The binder, a nanobody, covers a patch on the helices of its target, where acidic and basic side chains ring a greasy center. The target is a bacterial TfoX C-terminal domain-containing protein, and the sequence shown may be one domain of it. The structures and binding effects described here all come from computation; none has been measured.

Target sequence: MTELTSMTNIGAEMARKLRAVGIHSAEELMETGSKEAFFRLKTLYPQVCLVHLYTLEGAVQNVEFNSLSRDQKRDLRAFSDCLKGRTPPPPKAANPSENEDRL
Starting binder sequence: EVQLQESGGGLVQAGGSLRLSCAASGRTSSIKSVGWFRQAPGKEREFVAEILLRIGFAYYADSVKGRFTISRDNAKNTVYLQMNSLKPEDTAVYYCAAQSRGGTEFDYWGQGTQVTVSS

Here is the predicted structure of the unmutated complex.
Amino acid sequence: MTELTSMTNIGAEMARKLRAVGIHSAEELMETGSKEAFFRLKTLYPQVCLVHLYTLEGAVQNVEFNSLSRDQKRDLRAFSDCLKGRTPPPPKAANPSENEDRL
Amino acid sequence: EVQLQESGGGLVQAGGSLRLSCAASGRTSSIKSVGWFRQAPGKEREFVAEILLRIGFAYYADSVKGRFTISRDNAKNTVYLQMNSLKPEDTAVYYCAAQSRGGTEFDYWGQGTQVTVSS
């Protein structure tokens, strides 16, 4: 219901990308959380980076992203690093050689 | 309200394996992620692994990557931690924790289960 651009750290460009991955409101972004939102964004926009993940977490917590604690940033970095290891290079790399063997 | 109960801890020799279970009950539909943490005596609690339930994505601390696997069984509302190639430094109390929808922190915690790896 509430516009994405009303959130701290969220400008028009980020809001456009969030809508493209199925997040259409502030309420939806808060329910989805920064990590899942970033996962979706990275899949469609491989150039998004760790700063964008900080931006999303700051929006969810309603603080400027540079005000996140050291512990929060460490956890977000761990998520981003693991995601980089699984995201194919843009734009030609689908997951043709990668298998999901985990059960 | 959500309640979490760990099981599967015990004593194992180095190089061995254990599987921990985290059974969730109550309003489990409100949970967006489950994580495992551990705390050894005299040390701070450390992150081990987390799974984001909606998308099924799992990630790990560097110290356990390649040895531990987090997984889920949605029908049983249970999350597992498969621990392979165990080392004495993996000895700790292991806690499962859940993060609710709209939350920014892990709000629900189990009481913990002891894992002891002998050399």

Residues are numbered sequentially along each chain. On the target, Glu31 and Glu36 supply negative charge, Lys35 and Arg40 positive charge, and Phe39, Phe79 and Leu83 the greasy center. In the starting model, the binder's second loop (CDR2) does most of the work: Glu50 pairs with target Lys35, Arg54 with target Glu31 and Glu36, while Leu52, Ile55, Phe57 and Tyr59 cover the greasy surface. Arg101 and Thr104 in CDR3 touch the target's Glu31 and Gln61.

## Trial 1: CDR2, positions 52, 54 and 55

Problem: Leu52 lies against target Lys35 and Phe79, Arg54 forms salt bridges with Glu31 and Glu36, and Ile55 sits on Glu36 and Phe39. What happens with p.Leu52Ala, p.Arg54Phe and p.Ile55Thr together?

Solution: The trio is predicted to be severely damaging, so the starting design remains the best design so far. The model gives no reliable placement for the new side chains. A likely reason is that the swaps remove greasy bulk and a positive charge facing two acids, though the shares cannot be separated.

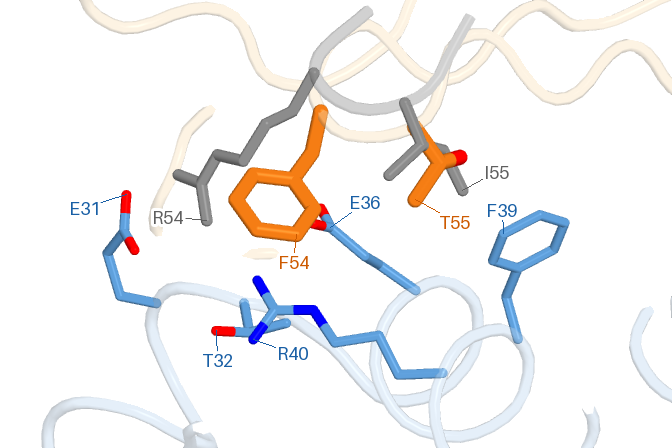
Close-up of p.Arg54Phe and p.Ile55Thr near target Glu31, Glu36 and Phe39, with the old side chains gray, the new ones orange and the target's residues blue. These views use one predicted model apiece and draw its polar contacts as dashes; some don't hold up in repeat predictions, and the text doesn't count them.

## Trial 2: CDR2 and CDR3, positions 54, 59 and 102

Problem: Arg54 pairs with target Glu31 and Glu36, Tyr59 rests on Ala78, Phe79 and Cys82, and Gly102 only grazes Met30 and Glu31. How does the design respond to p.Arg54Gln, p.Tyr59Leu and p.Gly102Asn?

Solution: It becomes a far poorer predicted binder, and none of the swaps is kept. Their new contacts cannot be read with confidence. Glutamine is polar but uncharged, so losing the attraction to the two glutamates may contribute; the other two swaps may matter as well.

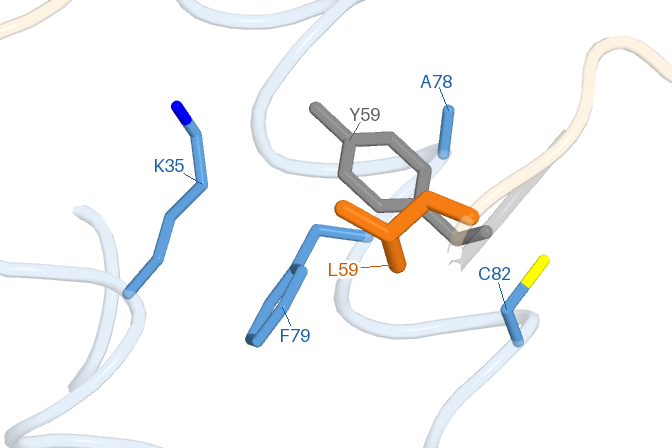
Close-up of p.Tyr59Leu, with target Lys35, Ala78, Phe79 and Cys82 drawn.

## Trial 3: all three loops, positions 32, 57 and 104

Problem: Lys32 in CDR1 makes only loose contact around target Met30 to Gly33. Phe57 sits among Phe39, Phe79 and Leu83, and Thr104 leans on Gln61. What do p.Lys32Tyr, p.Phe57Arg and p.Thr104Pro do?

Solution: Together they are predicted to weaken binding greatly, and the best design so far is unchanged. No dependable new contacts emerge. Placing a charged arginine where phenylalanine met greasy residues is a plausible cause, but not an isolated one.

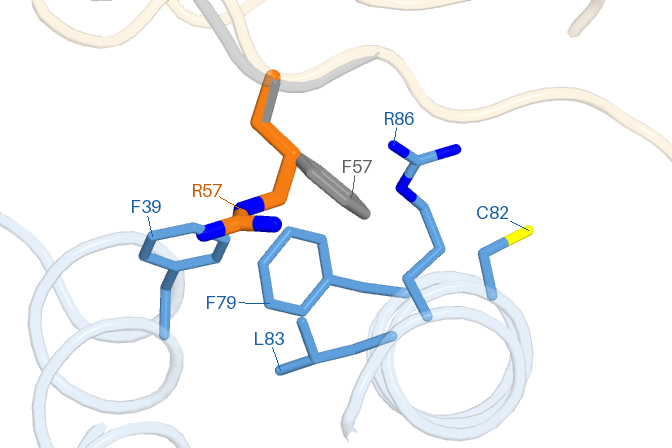
Close-up of p.Phe57Arg, with target Phe39, Phe79, Cys82, Leu83 and Arg86 drawn.

## Trial 4: CDR1 and CDR3, positions 34 and 99

Problem: Neither Val34 nor Gln99 holds a steady contact with the target. Does it matter if they become p.Val34Met and p.Gln99Ile?

Solution: Yes: the pair is a poorer predicted binder, by a clear margin, and is dropped. With no steady contacts before and no trustworthy pose after, the contacts offer no explanation.

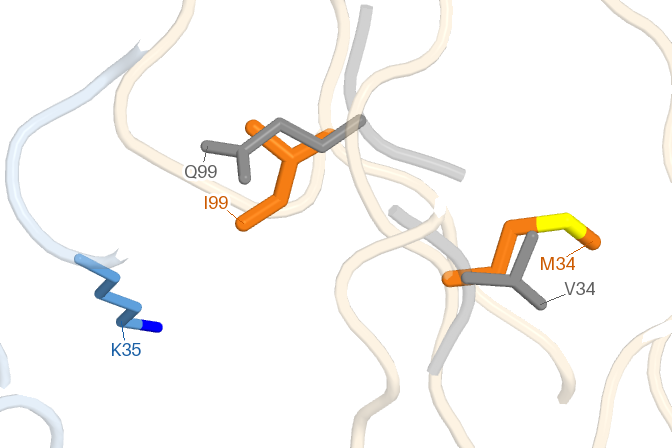
Close-up of p.Gln99Ile and p.Val34Met, with target Lys35 drawn.

## Trial 5: CDR1, position 32

Problem: Lys32 hovers near target Met30, Glu31, Thr32 and Gly33 without a firm hold. What does p.Lys32Arg change, tried alone?

Solution: The swap is predicted to strengthen binding by a large margin, and Arg32 is carried forward. Its side chain now hydrogen-bonds to the backbone of target Met30, Glu31 and Thr32, and the modelled pose shifts. Arginine's larger, multiply hydrogen-bonding head group probably helps here.

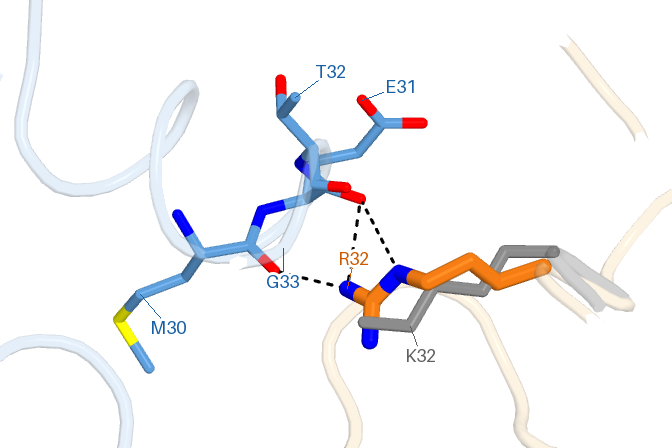
Close-up of p.Lys32Arg beside target Met30, Glu31, Thr32 and Gly33.

## Trial 6: CDR1 and CDR3, positions 32 and 99

Problem: Arg32 holds the backbone of target Met30, Glu31 and Thr32, while Gln99 has no steady contact. What follows from p.Arg32Lys with p.Gln99Ile?

Solution: A large predicted loss follows, and Arg32 and Gln99 both stay. The new contacts are uncertain. Weaker hydrogen bonding by lysine is one possible reason, but Ile99 may share the blame.

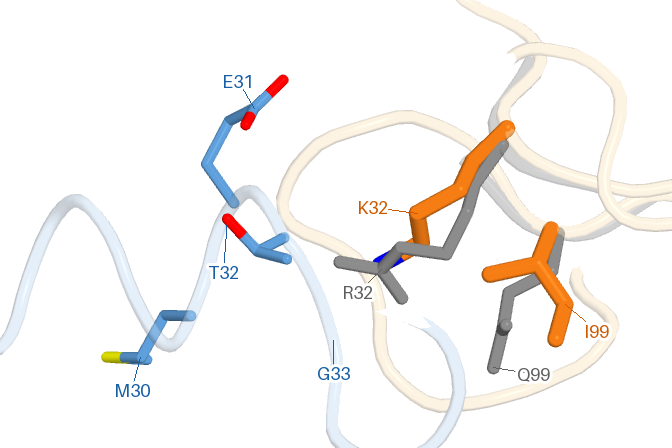
Close-up of p.Arg32Lys and p.Gln99Ile, with target Met30, Glu31, Thr32 and Gly33 drawn.

## Trial 7: CDR1 and CDR3, positions 32 and 105

Problem: Arg32 again grips the backbone of target Met30 to Thr32, and Glu105 has no steady contact. How does the design fare with p.Arg32Lys and p.Glu105Arg?

Solution: The pair is predicted to be heavily damaging, and neither swap is kept. Lys32 forms a salt bridge with target Glu31, and Arg105 just grazes Gln61. Yet the pose moves, costing Arg54 its salt bridge with Glu31 and Tyr59 its contact with Lys35. Those losses may outweigh the new pairing.

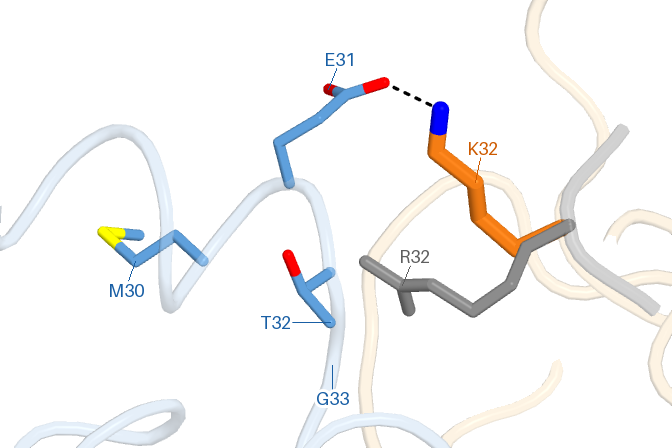
Close-up of p.Arg32Lys, with target Met30, Glu31, Thr32 and Gly33 drawn.

## Trial 8: CDR2 and CDR3, positions 54, 59 and 104

Problem: Arg54 pairs with target Glu31 and Glu36. Tyr59 covers Lys35, Ala78, Phe79 and Cys82, and Thr104 touches Val60 and Gln61. What is the effect of p.Arg54Asp, p.Tyr59Gln and p.Thr104Ser?

Solution: Binding is predicted to weaken greatly, and the best design so far stands. The model cannot place the replacements with confidence. Aspartate would bring negative charge toward two glutamates, a probable source of repulsion, though all three swaps could contribute.

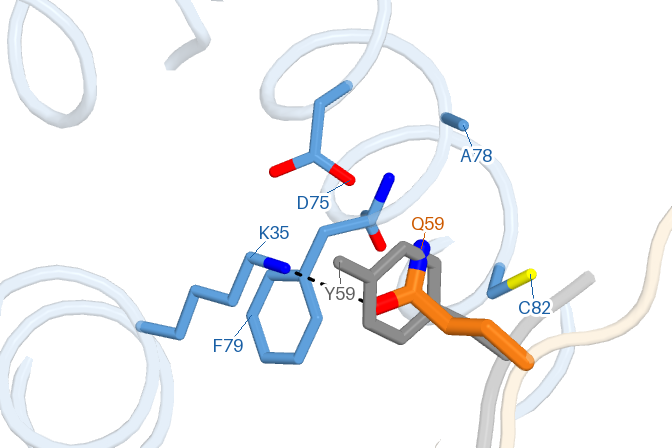
Close-up of p.Tyr59Gln, with target Lys35, Asp75, Ala78, Phe79 and Cys82 drawn.

## Trial 9: CDR2 and CDR3, positions 56 and 105

Problem: Gly56 and Glu105 both lack steady target contacts. What do p.Gly56Asp and p.Glu105Arg bring?

Solution: The pair is predicted to be advantageous, a clear gain, and both Asp56 and Arg105 are carried forward. Neither new residue gains a steady contact, so the contacts do not explain the result, nor can the credit be divided.

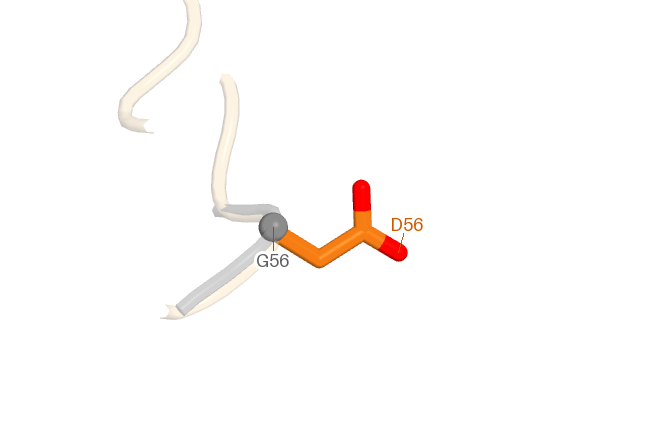
Close-up of p.Gly56Asp, with no target residue close enough to be drawn.

## Trial 10: CDR2, positions 54, 55 and 57

Problem: Arg54 pairs with target Glu31 and Glu36, Ile55 covers Glu36 and Phe39, and Phe57 lies against Phe79, Cys82, Leu83 and Arg86. Can p.Arg54Ile, p.Ile55Leu and p.Phe57Tyr replace them?

Solution: The result is a far poorer predicted binder, and the swaps are discarded. Leu55 keeps the same partners and Tyr57 still reaches the greasy patch, but Ile54 merely rests on Glu36. Losing Arg54's charge pairing is the likeliest contributor, although the pose also shifts.

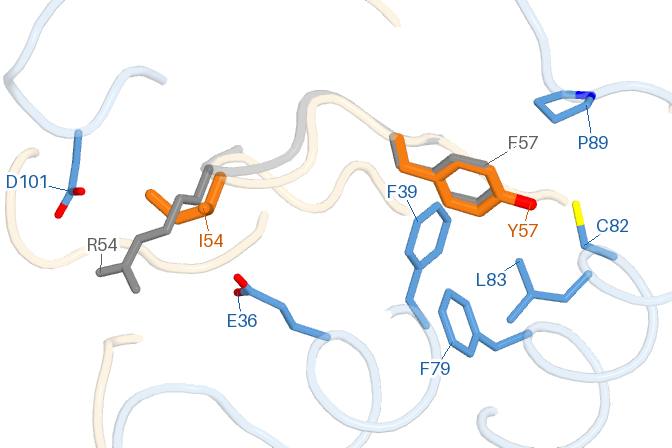
Close-up of p.Phe57Tyr and p.Arg54Ile, with target Glu36, Phe39, Phe79 and Leu83 among the residues drawn.

## Trial 11: CDR1, position 32

Problem: In the best design so far, Arg32 hydrogen-bonds to the backbone of target Met30, Glu31 and Thr32. What does p.Arg32Lys do on its own?

Solution: Alone, it is predicted to be strongly damaging, so Arg32 stays. Lys32 gains a salt bridge with Glu31 but holds only that residue's backbone. Elsewhere, Arg54 loses its salt bridge with Glu31. The narrower backbone grip may explain part of the loss.

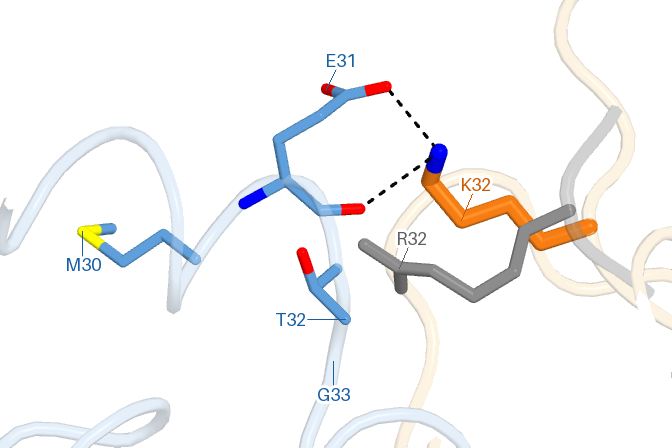
Close-up of p.Arg32Lys by itself, with target Met30, Glu31, Thr32 and Gly33 drawn.

## Trial 12: CDR1 and CDR2, positions 32 and 56

Problem: Arg32 grips the target backbone from Met30 to Thr32, whereas Asp56 has no steady contact. What if they become p.Arg32Ser and p.Asp56Glu?

Solution: A large predicted loss results, and both swaps are set aside. Glu56 reaches target Lys92 and forms a salt bridge, but Ser32 touches nothing steadily. Serine is probably too short to replace arginine's hold, and the new charge pair does not rescue the design.

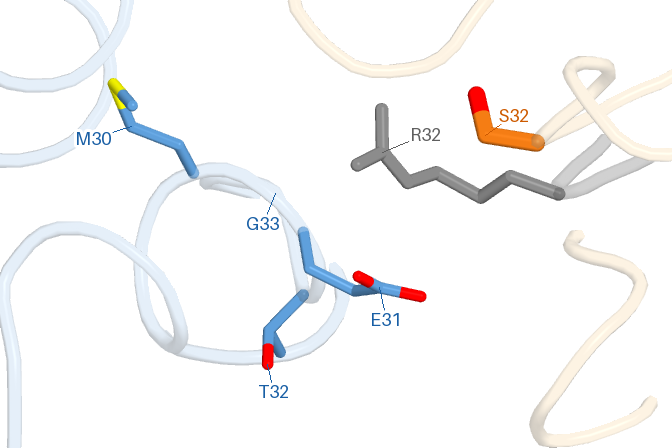
Close-up of p.Arg32Ser, with target Met30, Glu31, Thr32 and Gly33 drawn.

## Trial 13: CDR1 and CDR2, positions 34 and 56

Problem: Val34 and Asp56 make no steady target contacts. What is the consequence of p.Val34Met and p.Asp56Gly?

Solution: The pair is predicted to weaken binding greatly; Val34 and Asp56 remain. The new residues touch nothing steadily either. Elsewhere, Arg54 loses its salt bridge with target Glu31, and Glu50 comes near Asp75, a like charge. These changes may contribute, but they do not show which swap is responsible.

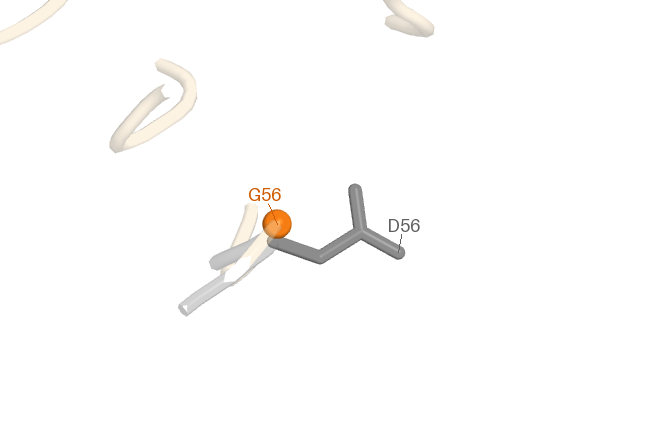
Close-up of p.Asp56Gly, with no target residue close enough to be drawn.

## Trial 14: CDR1 and CDR2, positions 32, 57 and 58

Problem: Arg32 holds the backbone of target Met30 to Thr32. Phe57 covers Phe79, Cys82, Leu83 and Arg86, and Ala58 only brushes Cys82. How do p.Arg32Pro, p.Phe57Tyr and p.Ala58Ser perform?

Solution: They make a far poorer predicted binder, and none is retained. Tyr57 keeps much of its greasy contact and adds a hydrogen bond to the backbone of Cys82, while Pro32 and Ser58 have no steady contact. Proline's side chain cannot hydrogen-bond, a likely part of the loss.

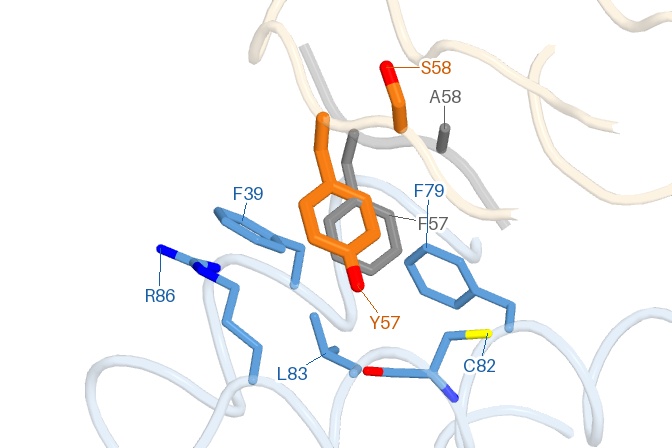
Close-up of p.Phe57Tyr and p.Ala58Ser, with target Phe39, Phe79, Cys82, Leu83 and Arg86 drawn.

## Trial 15: CDR1 and CDR3, positions 32, 99 and 101

Problem: Arg32 grips the target backbone, Gln99 has no steady contact, and Arg101 forms salt bridges with target Glu31 and Glu36. What do p.Arg32Lys, p.Gln99Ile and p.Arg101His do together?

Solution: The trio is a better predicted binder by a clear margin, and all three swaps are carried forward. Lys32 pairs with Glu31, His101 hydrogen-bonds to Glu31, and Ile99 touches nothing steadily. Since Lys32 alone fails on this same background, the gain must depend on Ile99, His101 or both; the contacts do not settle which.

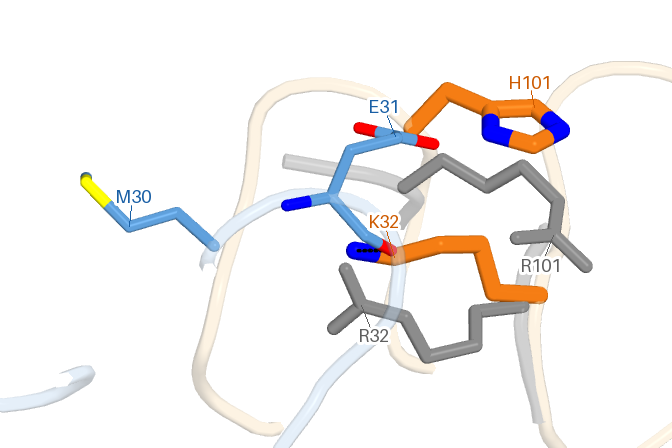
Close-up of p.Arg32Lys and p.Arg101His, with target Met30 and Glu31 drawn.

## Trial 16: CDR2, position 59

Problem: Tyr59 covers target Lys35, Ala78, Phe79 and Cys82. What does p.Tyr59His do alone?

Solution: The swap is predicted to be severely damaging, and Tyr59 stays. His59 keeps the same neighbors and even gains a hydrogen bond to Asp75, so its own contacts do not account for the loss. Histidine's smaller, more polar ring may suit this greasy spot less well.

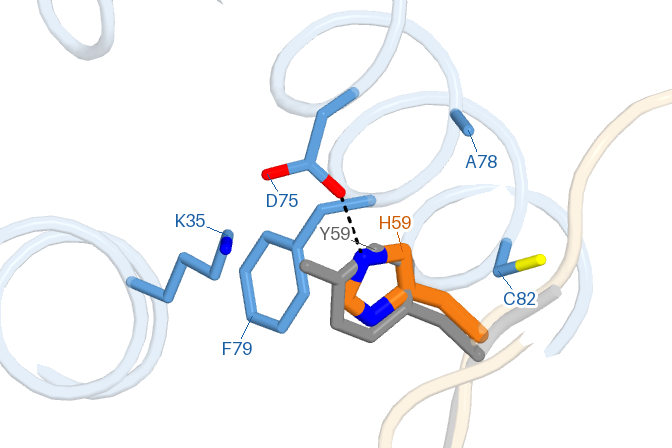
Close-up of p.Tyr59His, with target Lys35, Asp75, Ala78, Phe79 and Cys82 drawn.

## The final design

The best design overall is the one from trial 15, a far better predicted binder than the start. It differs from the start by Asp56, Ile99, His101 and Arg105; position 32 is lysine again.

Final binder sequence: EVQLQESGGGLVQAGGSLRLSCAASGRTSSIKSVGWFRQAPGKEREFVAEILLRIDFAYYADSVKGRFTISRDNAKNTVYLQMNSLKPEDTAVYYCAAISHGGTRFDYWGQGTQVTVSS

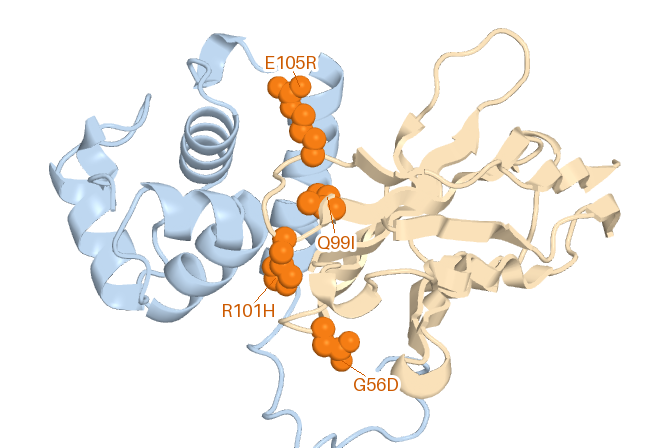
The whole final complex, with the target pale blue, the binder pale orange and the side chains that differ from the start as orange spheres.

## What this target wants from a binder

The predictions favor a positive charge at binder position 54, facing target Glu31 and Glu36. Phenylalanine, glutamine, aspartate and isoleucine all appear there in losing combinations, though never alone. They also favor greasy side chains at 52, 55 and 57 against Phe39, Phe79 and Leu83, again without single-swap proof. Tyrosine at 59 has firmer support, because histidine alone fails. Glu50 pairs with target Lys35 in the final model, but is never varied.

Position 32 favors a basic residue near target Glu31, and the better choice depends on its surroundings: arginine wins on the earlier backgrounds, while lysine works alongside Ile99 and His101. Tyrosine, serine and proline there occur only in losing sets. Thr104 is worth keeping, since its proline and serine versions also lose in company.

Asp56 with Arg105 is favored as a pair. In the final model Arg105 hydrogen-bonds to target Gln61, but its separate value is unknown. The predictions advise against an acid at 54, a charge at 57, and, more tentatively, methionine at 34, which appears in two losing pairs. They also caution against judging a swap by its new contacts alone: several gain a salt bridge or hydrogen bond and still lose.